Researcher: The target is the ribonuclease P protein component from Candidatus Berkelbacteria: MLKKSQSLKGKRNFSCVLKSSRPAYFQVLKIWSCPSPSLKTQLKTQFGIMVSKKVSGKAVVRNRLKRQLKAVLHQALKKEGRNLNAKKVVLSFYQTPDLEKSFEIINKDIEQWLKKLS

The starting binder is a nanobody: QVQLQESGGGLVQPGGSLRLSCAASGRTSSNYFMGWFRQAPGKGREFVASILWSVDITDYTDSVKGRFTISRDNAKNTMYLQMNNLKPEDTATYYCARAEPGVNHIRDSDFDHWGQGTQVTVSS

Backbone model:
Amino acid sequence: MLKKSQSLKGKRNFSCVLKSSRPAYFQVLKIWSCPSPSLKTQLKTQFGIMVSKKVSGKAVVRNRLKRQLKAVLHQALKKEGRNLNAKKVVLSFYQTPDLEKSFEIINKDIEQWLKKLS
Amino acid sequence: QVQLQESGGGLVQPGGSLRLSCAASGRTSSNYFMGWFRQAPGKGREFVASILWSVDITDYTDSVKGRFTISRDNAKNTMYLQMNNLKPEDTATYYCARAEPGVNHIRDSDFDHWGQGTQVTVSS
């Protein structure tokens, strides 16, 4: 799972990222990022995850998708190490994935996102 | 190989309307961006509008919002740009373009397939 120091918290922080950048659209995810003003010596990227009721009205489905995205993201960051520049990143679903294949679809989107960062 | 063909350009007076079409042929993924870019003489190619094919998510450059409408017809594999209230500064060669998802949909360098262009001239 993502560390607490890597989790973007609070509605105000989400709004800041969403207002300051345009999303990139992948198969099912849209991803915003913006540079984080560095006042610290550590270069850690912070992540926020949203799953709207438009994706599913059922909370159990939304929480499952959120957990899957967190897991995929954690594994991808582990492989990459800490080669991401300090950023604030928000990830959201813009359409509902096929729930039987959701983990695979999310993983493909995250892999594509990380390829674009290299 | 995807091939794109624009049509519908022409000469029009200020305040007039044109509808551009972009027919796509060839096999493509089910989810991709289609976009319109334009280039005036002596200037770089600039973003006009885009549509994410699978879900009809659209975006527009500020100078055309409220005047231009991008749309698609899935059955005909064709994208459209309805241009209303045309102004002389809209004069340009208009290009349709396609990109895989996960790109900056407003940056021309991220689009991998381009049409030949169609001329739009707005002159009094």

Where do they meet?

Modeller: Every structure and effect here is predicted; none comes from measurement. Numbering runs sequentially along each chain, not by an antibody scheme. The site is mostly target loops, beside a helical stretch bearing Gln112 and Lys116. Binder Phe33, Leu52 and Ile57 rest against target Tyr25, whose backbone pairs with that of binder Gly102. Binder Leu52, Val55 and Ile57 meet target Tyr94, and binder Asp59 forms a salt bridge with target Arg22.

Researcher: In the binder's CDR3, Pro101 lies against target Phe26. Does Pro101 to Val gain or lose affinity?

Modeller: It gains predicted affinity and is carried forward. Valine still meets target Phe26; its branched side chain or freer backbone may fit there better.

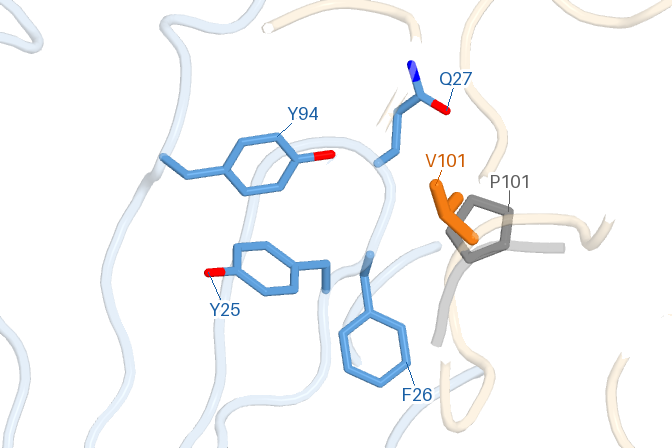
Pro101 to Val near target Tyr25 and Phe26, with the old side chain gray, the new one orange and target residues blue. These views use one predicted model apiece and draw its polar contacts as dashes; the text goes by what most predictions agree on, which may be fewer bonds.

Researcher: Asn31 in CDR1 hydrogen-bonds to target Tyr94 and the Gln27 backbone, while Ile106 in CDR3 contacts target Arg22. Is Asn31 to Phe with Ile106 to Asp an upgrade or a downgrade?

Modeller: A large predicted downgrade, with no reliable bound arrangement. Phenylalanine cannot make asparagine's side-chain hydrogen bonds, but either mutation could be responsible.

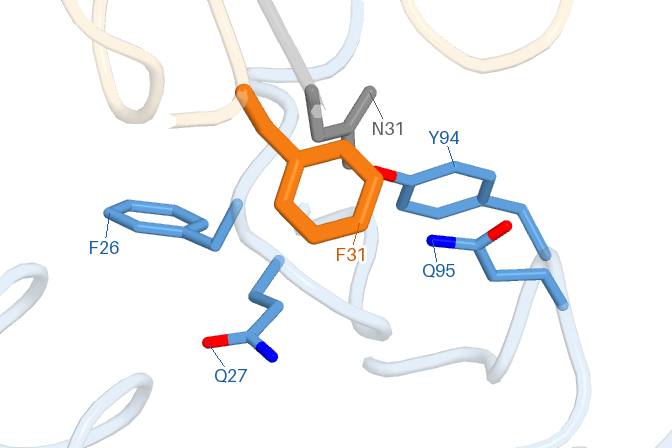
Asn31 to Phe near target Gln27 and Tyr94.

Researcher: Take Asn31 to Gln, Phe33 to Leu and Val103 to Tyr. Binder Asn31 has those same bonds, Phe33 meets target Tyr25, and Val103 grazes target Tyr25 and Lys116. Will this variant bind worse?

Modeller: Yes, far worse in the prediction, which settles on no clear placement. A longer amide, a lost ring or added bulk could each disturb the fit.

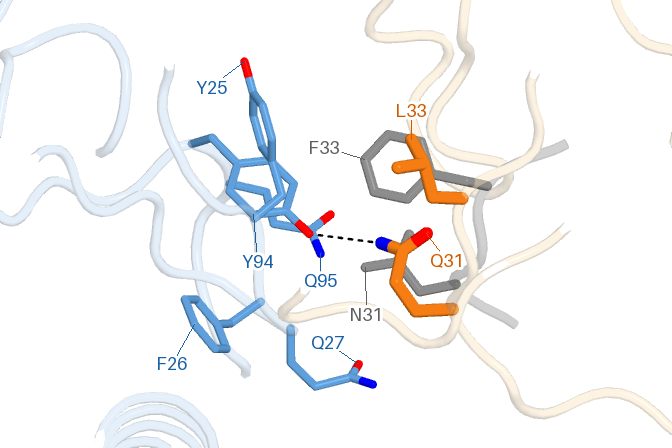
Asn31 to Gln and Phe33 to Leu near target Tyr25 and Tyr94.

Researcher: Binder Asp56 in CDR2 has no lasting contact, Val103 has only those light ones, and His105 leans on target Arg22 and Tyr25. Briefly, what do Asp56 to Gly, Val103 to Thr and His105 to Gly do for binding?

Modeller: They are predicted to improve it, and all three are kept. Binder Thr103 makes a backbone-to-backbone hydrogen bond with target Tyr25, while neither glycine holds a contact. CDR3 may settle closer to the target's backbone, though no single mutation can take the credit.

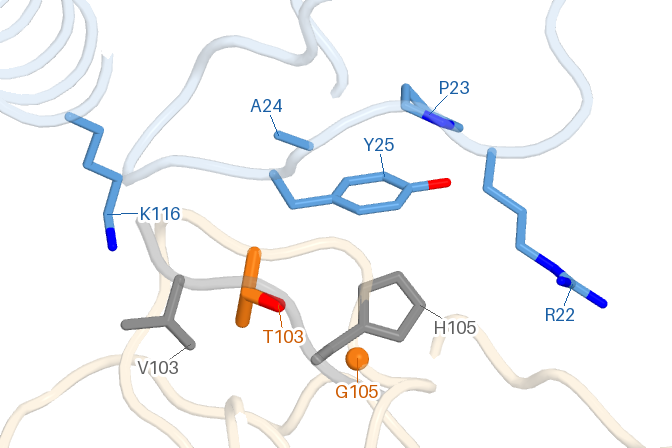
Val103 to Thr and His105 to Gly near target Arg22 and Tyr25.

Researcher: Binder Asn31 now bonds to target Tyr94, and Ser54 in CDR2 brushes target Gln95. What consequence does Asn31 to Thr with Ser54 to Asn have?

Modeller: Modelled binding becomes weaker. Binder Asn54 gains a hydrogen bond to target Gln95, but Thr31 only skims target Phe26, Gln27, Tyr94 and Gln95. The new bond may not repay the lost one.

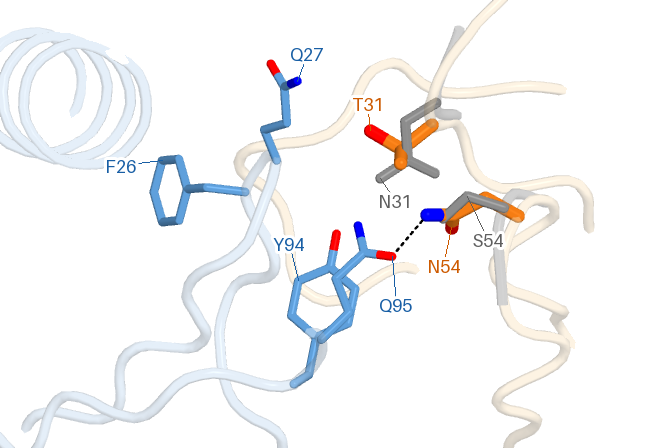
Asn31 to Thr and Ser54 to Asn near target Tyr94 and Gln95.

Researcher: Binder Ser30 grazes target Gln27; Val101 meets target Phe26 and bonds through its backbone to target Gln112. Should Ser30 to Tyr with Val101 to Met keep, gain or lose binding?

Modeller: It is expected to lose binding. Binder Tyr30 finds no stable partner, and Met101 lies against target Tyr25 and Phe26 without the Gln112 bond. The longer side chain may shift the loop, although its effect is not isolated.

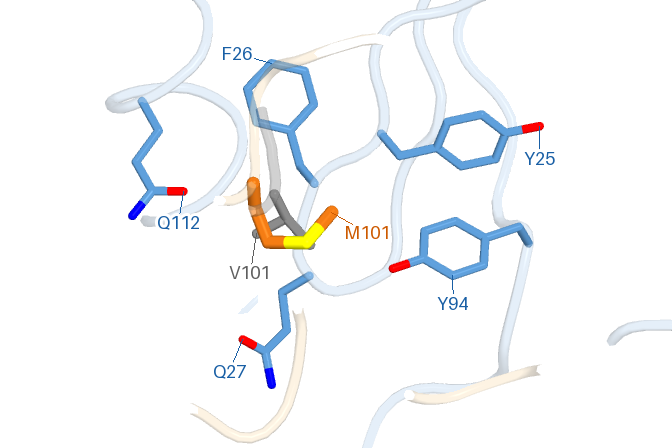
Val101 to Met near target Tyr25, Phe26 and Gln112.

Researcher: Binder Thr103 pairs with the backbone of target Tyr25. Does Thr103 to Arg lose or gain affinity relative to the best design so far?

Modeller: It loses a great deal of predicted affinity, and no trustworthy complex emerges. A long, positive side chain may be crowded here or repelled by target Lys116.

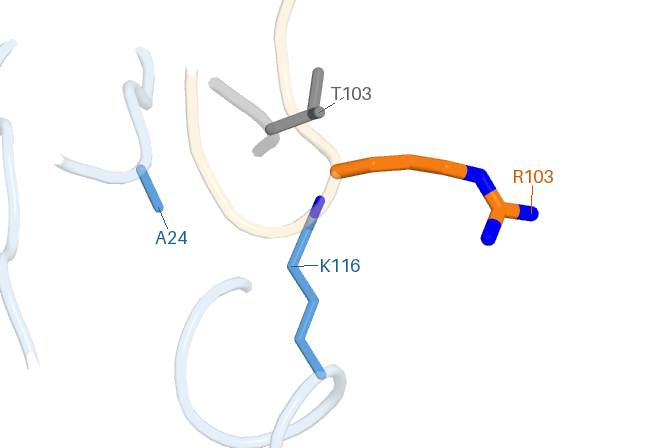
Thr103 to Arg near target Ala24 and Lys116.

Researcher: Is Asn31 to Tyr alone, replacing the binder's hydrogen-bond partner for target Tyr94, an upgrade or a downgrade?

Modeller: A steep downgrade, as computed. Tyrosine contacts and hydrogen-bonds to target Gln27, but the Tyr94 bond disappears, as does the bond from binder Val101 to target Gln112. The large ring seems to disturb the interface beyond its own position.

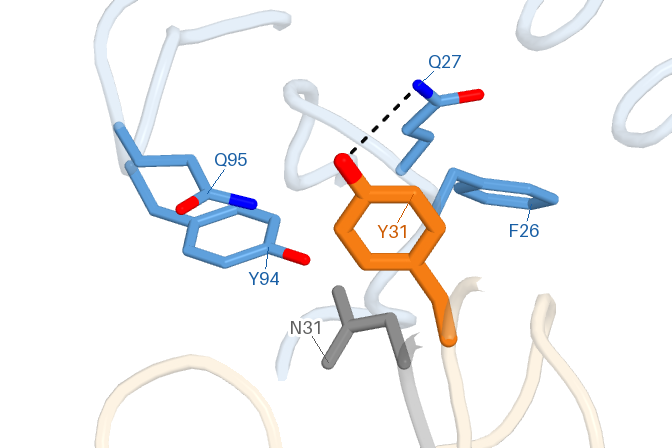
Asn31 to Tyr near target Gln27 and Tyr94.

Researcher: Binder Leu52 touches target Tyr25 and Tyr94, Gly102 bonds through its backbone to target Tyr25 and Lys116, and Ile106 meets target Arg22. With Leu52 to Val, Gly102 to Tyr and Ile106 to Trp, is binding worse?

Modeller: Yes, predicted to be much worse. Binder Val52 keeps both contacts, Trp106 moves to target Tyr25, and Tyr102 trades its backbone bonds for packing against target Phe26 and Lys116. Binder Val101 likewise touches target Gln112 instead of bonding to it. Binder Phe33 gains contact with target Phe26, and Ser54 a bond to target Gln95, but these apparently cannot replace the backbone bonds.

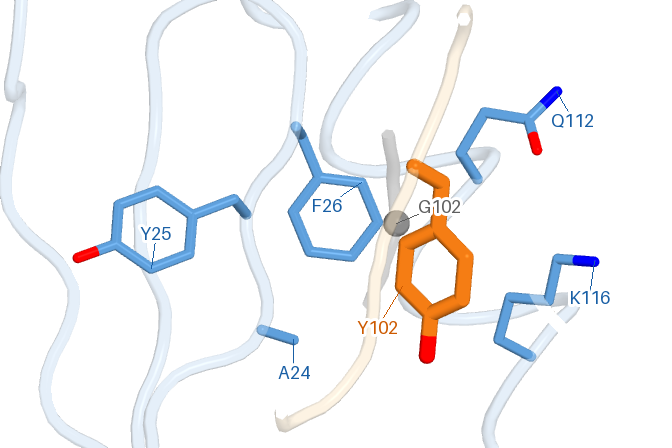
Gly102 to Tyr near target Tyr25, Phe26 and Lys116.

Researcher: Binder Ser54 only just reaches target Gln95. In brief, how does Ser54 to Arg affect binding?

Modeller: It impairs predicted binding. Arginine holds no contact, although binder Ser30 gains a hydrogen bond to target Gln27. The contacts do not readily explain the loss.

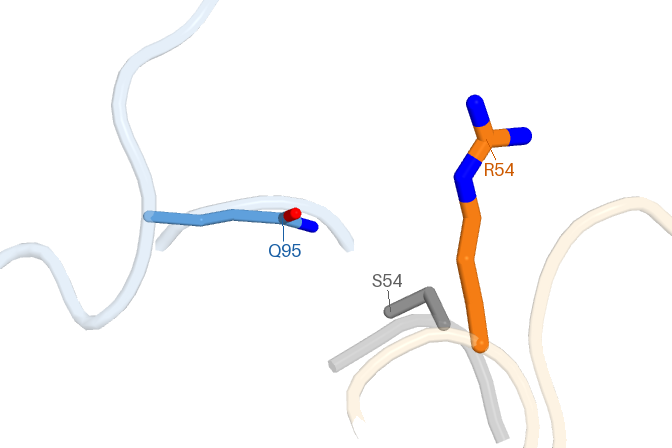
Ser54 to Arg near target Gln95.

Researcher: Asn104 and Ile106 in CDR3 both rest on target Arg22. What follows from Asn104 to Thr with Ile106 to Asn?

Modeller: Computed binding becomes stronger, and both mutations are carried forward. Binder Thr104 keeps the packing and adds a backbone hydrogen bond to target Arg22, which binder Asn106 only brushes. That bond may outweigh the reduced packing, but either mutation could contribute.

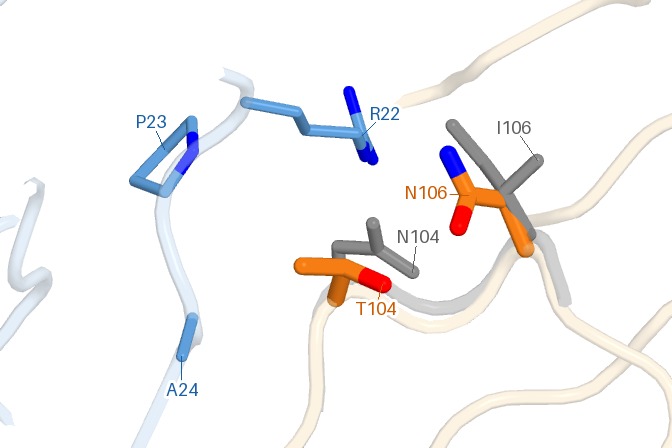
Asn104 to Thr and Ile106 to Asn near target Arg22.

Researcher: Tyr32 in CDR1 has no persistent target contact. Is Tyr32 to Phe likely to keep, gain or lose binding?

Modeller: It is expected to keep about the same binding, so tyrosine stays. Phenylalanine makes no lasting contact either, suggesting that the hydroxyl matters little.

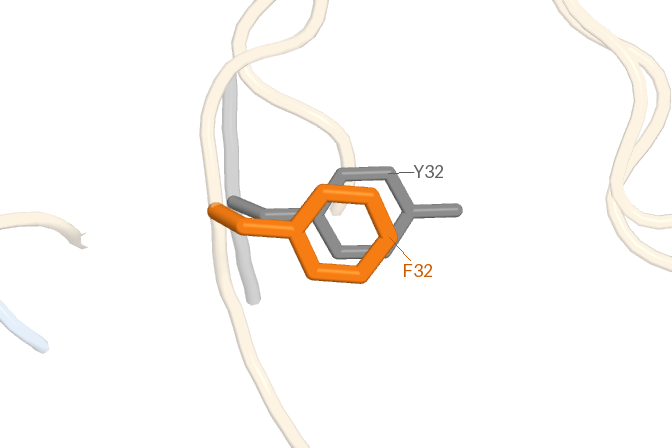
Tyr32 to Phe, with no target residue close enough to draw.

Researcher: Binder Ser30 skims target Gln27, Phe33 sits against target Tyr25, and Ser54 grazes target Tyr94 and Gln95. Does combining Ser30 to Asn, Phe33 to Asn and Ser54 to Asp gain or lose affinity?

Modeller: Predicted affinity falls sharply, and the binder's placement becomes uncertain. Losing the aromatic partner of target Tyr25 is a plausible cause, though the other mutations may share the blame.

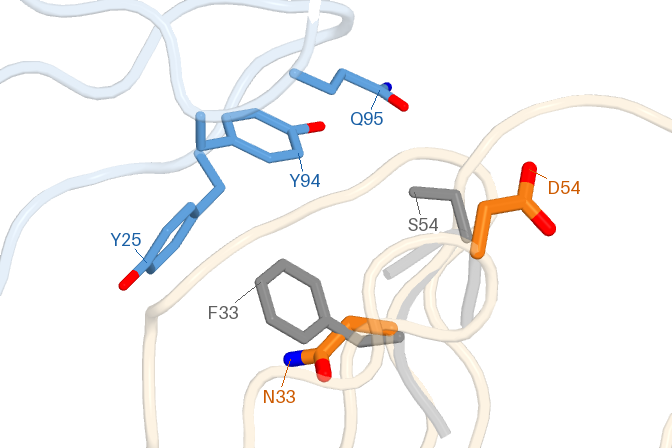
Phe33 to Asn and Ser54 to Asp, laid onto the earlier design's pose, near target Tyr25, Tyr94 and Gln95.

Researcher: Consider Ser54 to Val, Asp59 to Gly and Thr104 to Val. Binder Ser54 has those light contacts, while Asp59 and Thr104 hold target Arg22 by salt bridge and backbone bond respectively. Upgrade or downgrade?

Modeller: A predicted downgrade. Binder Val54 brushes target Gln95, Gly59 loses contact, and Val104 touches target Arg22 and Ala24 without the hydrogen bond. Giving up both polar links to the arginine probably matters.

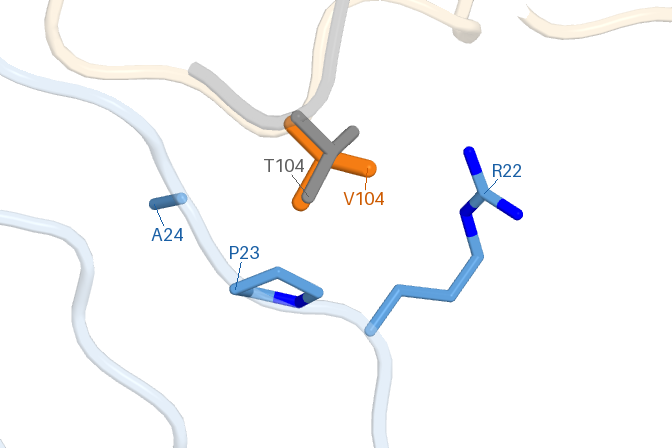
Thr104 to Val near target Arg22 and Ala24.

Researcher: Binder Val101 still meets target Phe26 and bonds to target Gln112. Does the reversion, Val101 to Pro, bind worse?

Modeller: Yes, worse as modelled. Proline retains both interactions, so the contacts do not explain the difference, but it agrees with the earlier preference for valine.

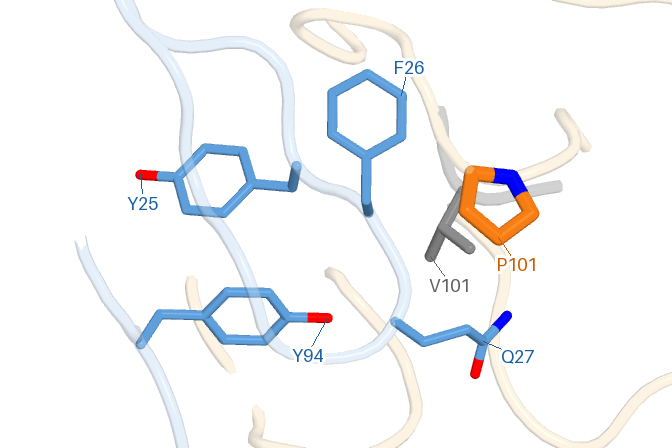
Val101 to Pro near target Tyr25 and Phe26.

Researcher: Which design is best overall?

Modeller: The one carrying Asp56 to Gly, Pro101 to Val, Val103 to Thr, Asn104 to Thr, His105 to Gly and Ile106 to Asn. It is predicted to bind far better than the start, with moderate confidence in its interface. Its sequence is: QVQLQESGGGLVQPGGSLRLSCAASGRTSSNYFMGWFRQAPGKGREFVASILWSVGITDYTDSVKGRFTISRDNAKNTMYLQMNNLKPEDTATYYCARAEVGTTGNRDSDFDHWGQGTQVTVSS

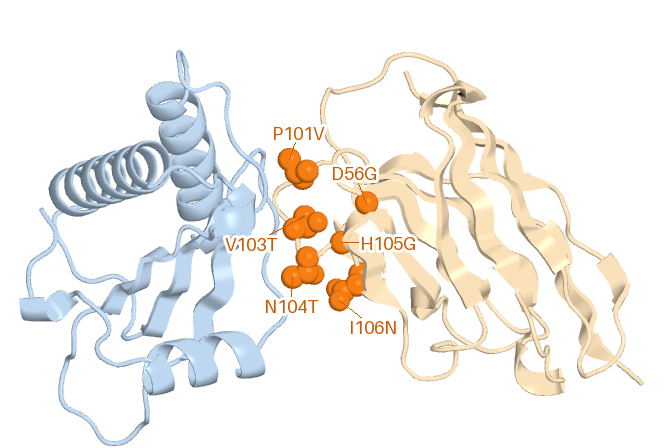
The final complex, with the target pale blue, the binder pale orange and side chains that differ from the start as orange spheres.

Researcher: What does this target want from a binder?

Modeller: The predictions favor hydrophobic side chains at binder Phe33, Leu52, Val55 and Ile57 around target Tyr25 and Tyr94, with the small amide of binder Asn31 bonding to the latter. In CDR3 they favor compact residues: Val101 against target Phe26 and bonded to target Gln112, and Gly102 and Thr103 pairing with the backbone of target Tyr25. Target Arg22 suits the acidic binder Asp59 and a backbone bond from binder Thr104.

They disfavor tyrosine at binder position 31, arginine at 54 or 103, and proline at 101. Less directly, the combined mutations argue against removing the ring at 33, dropping the salt bridge, or trading backbone hydrogen bonds for bulk.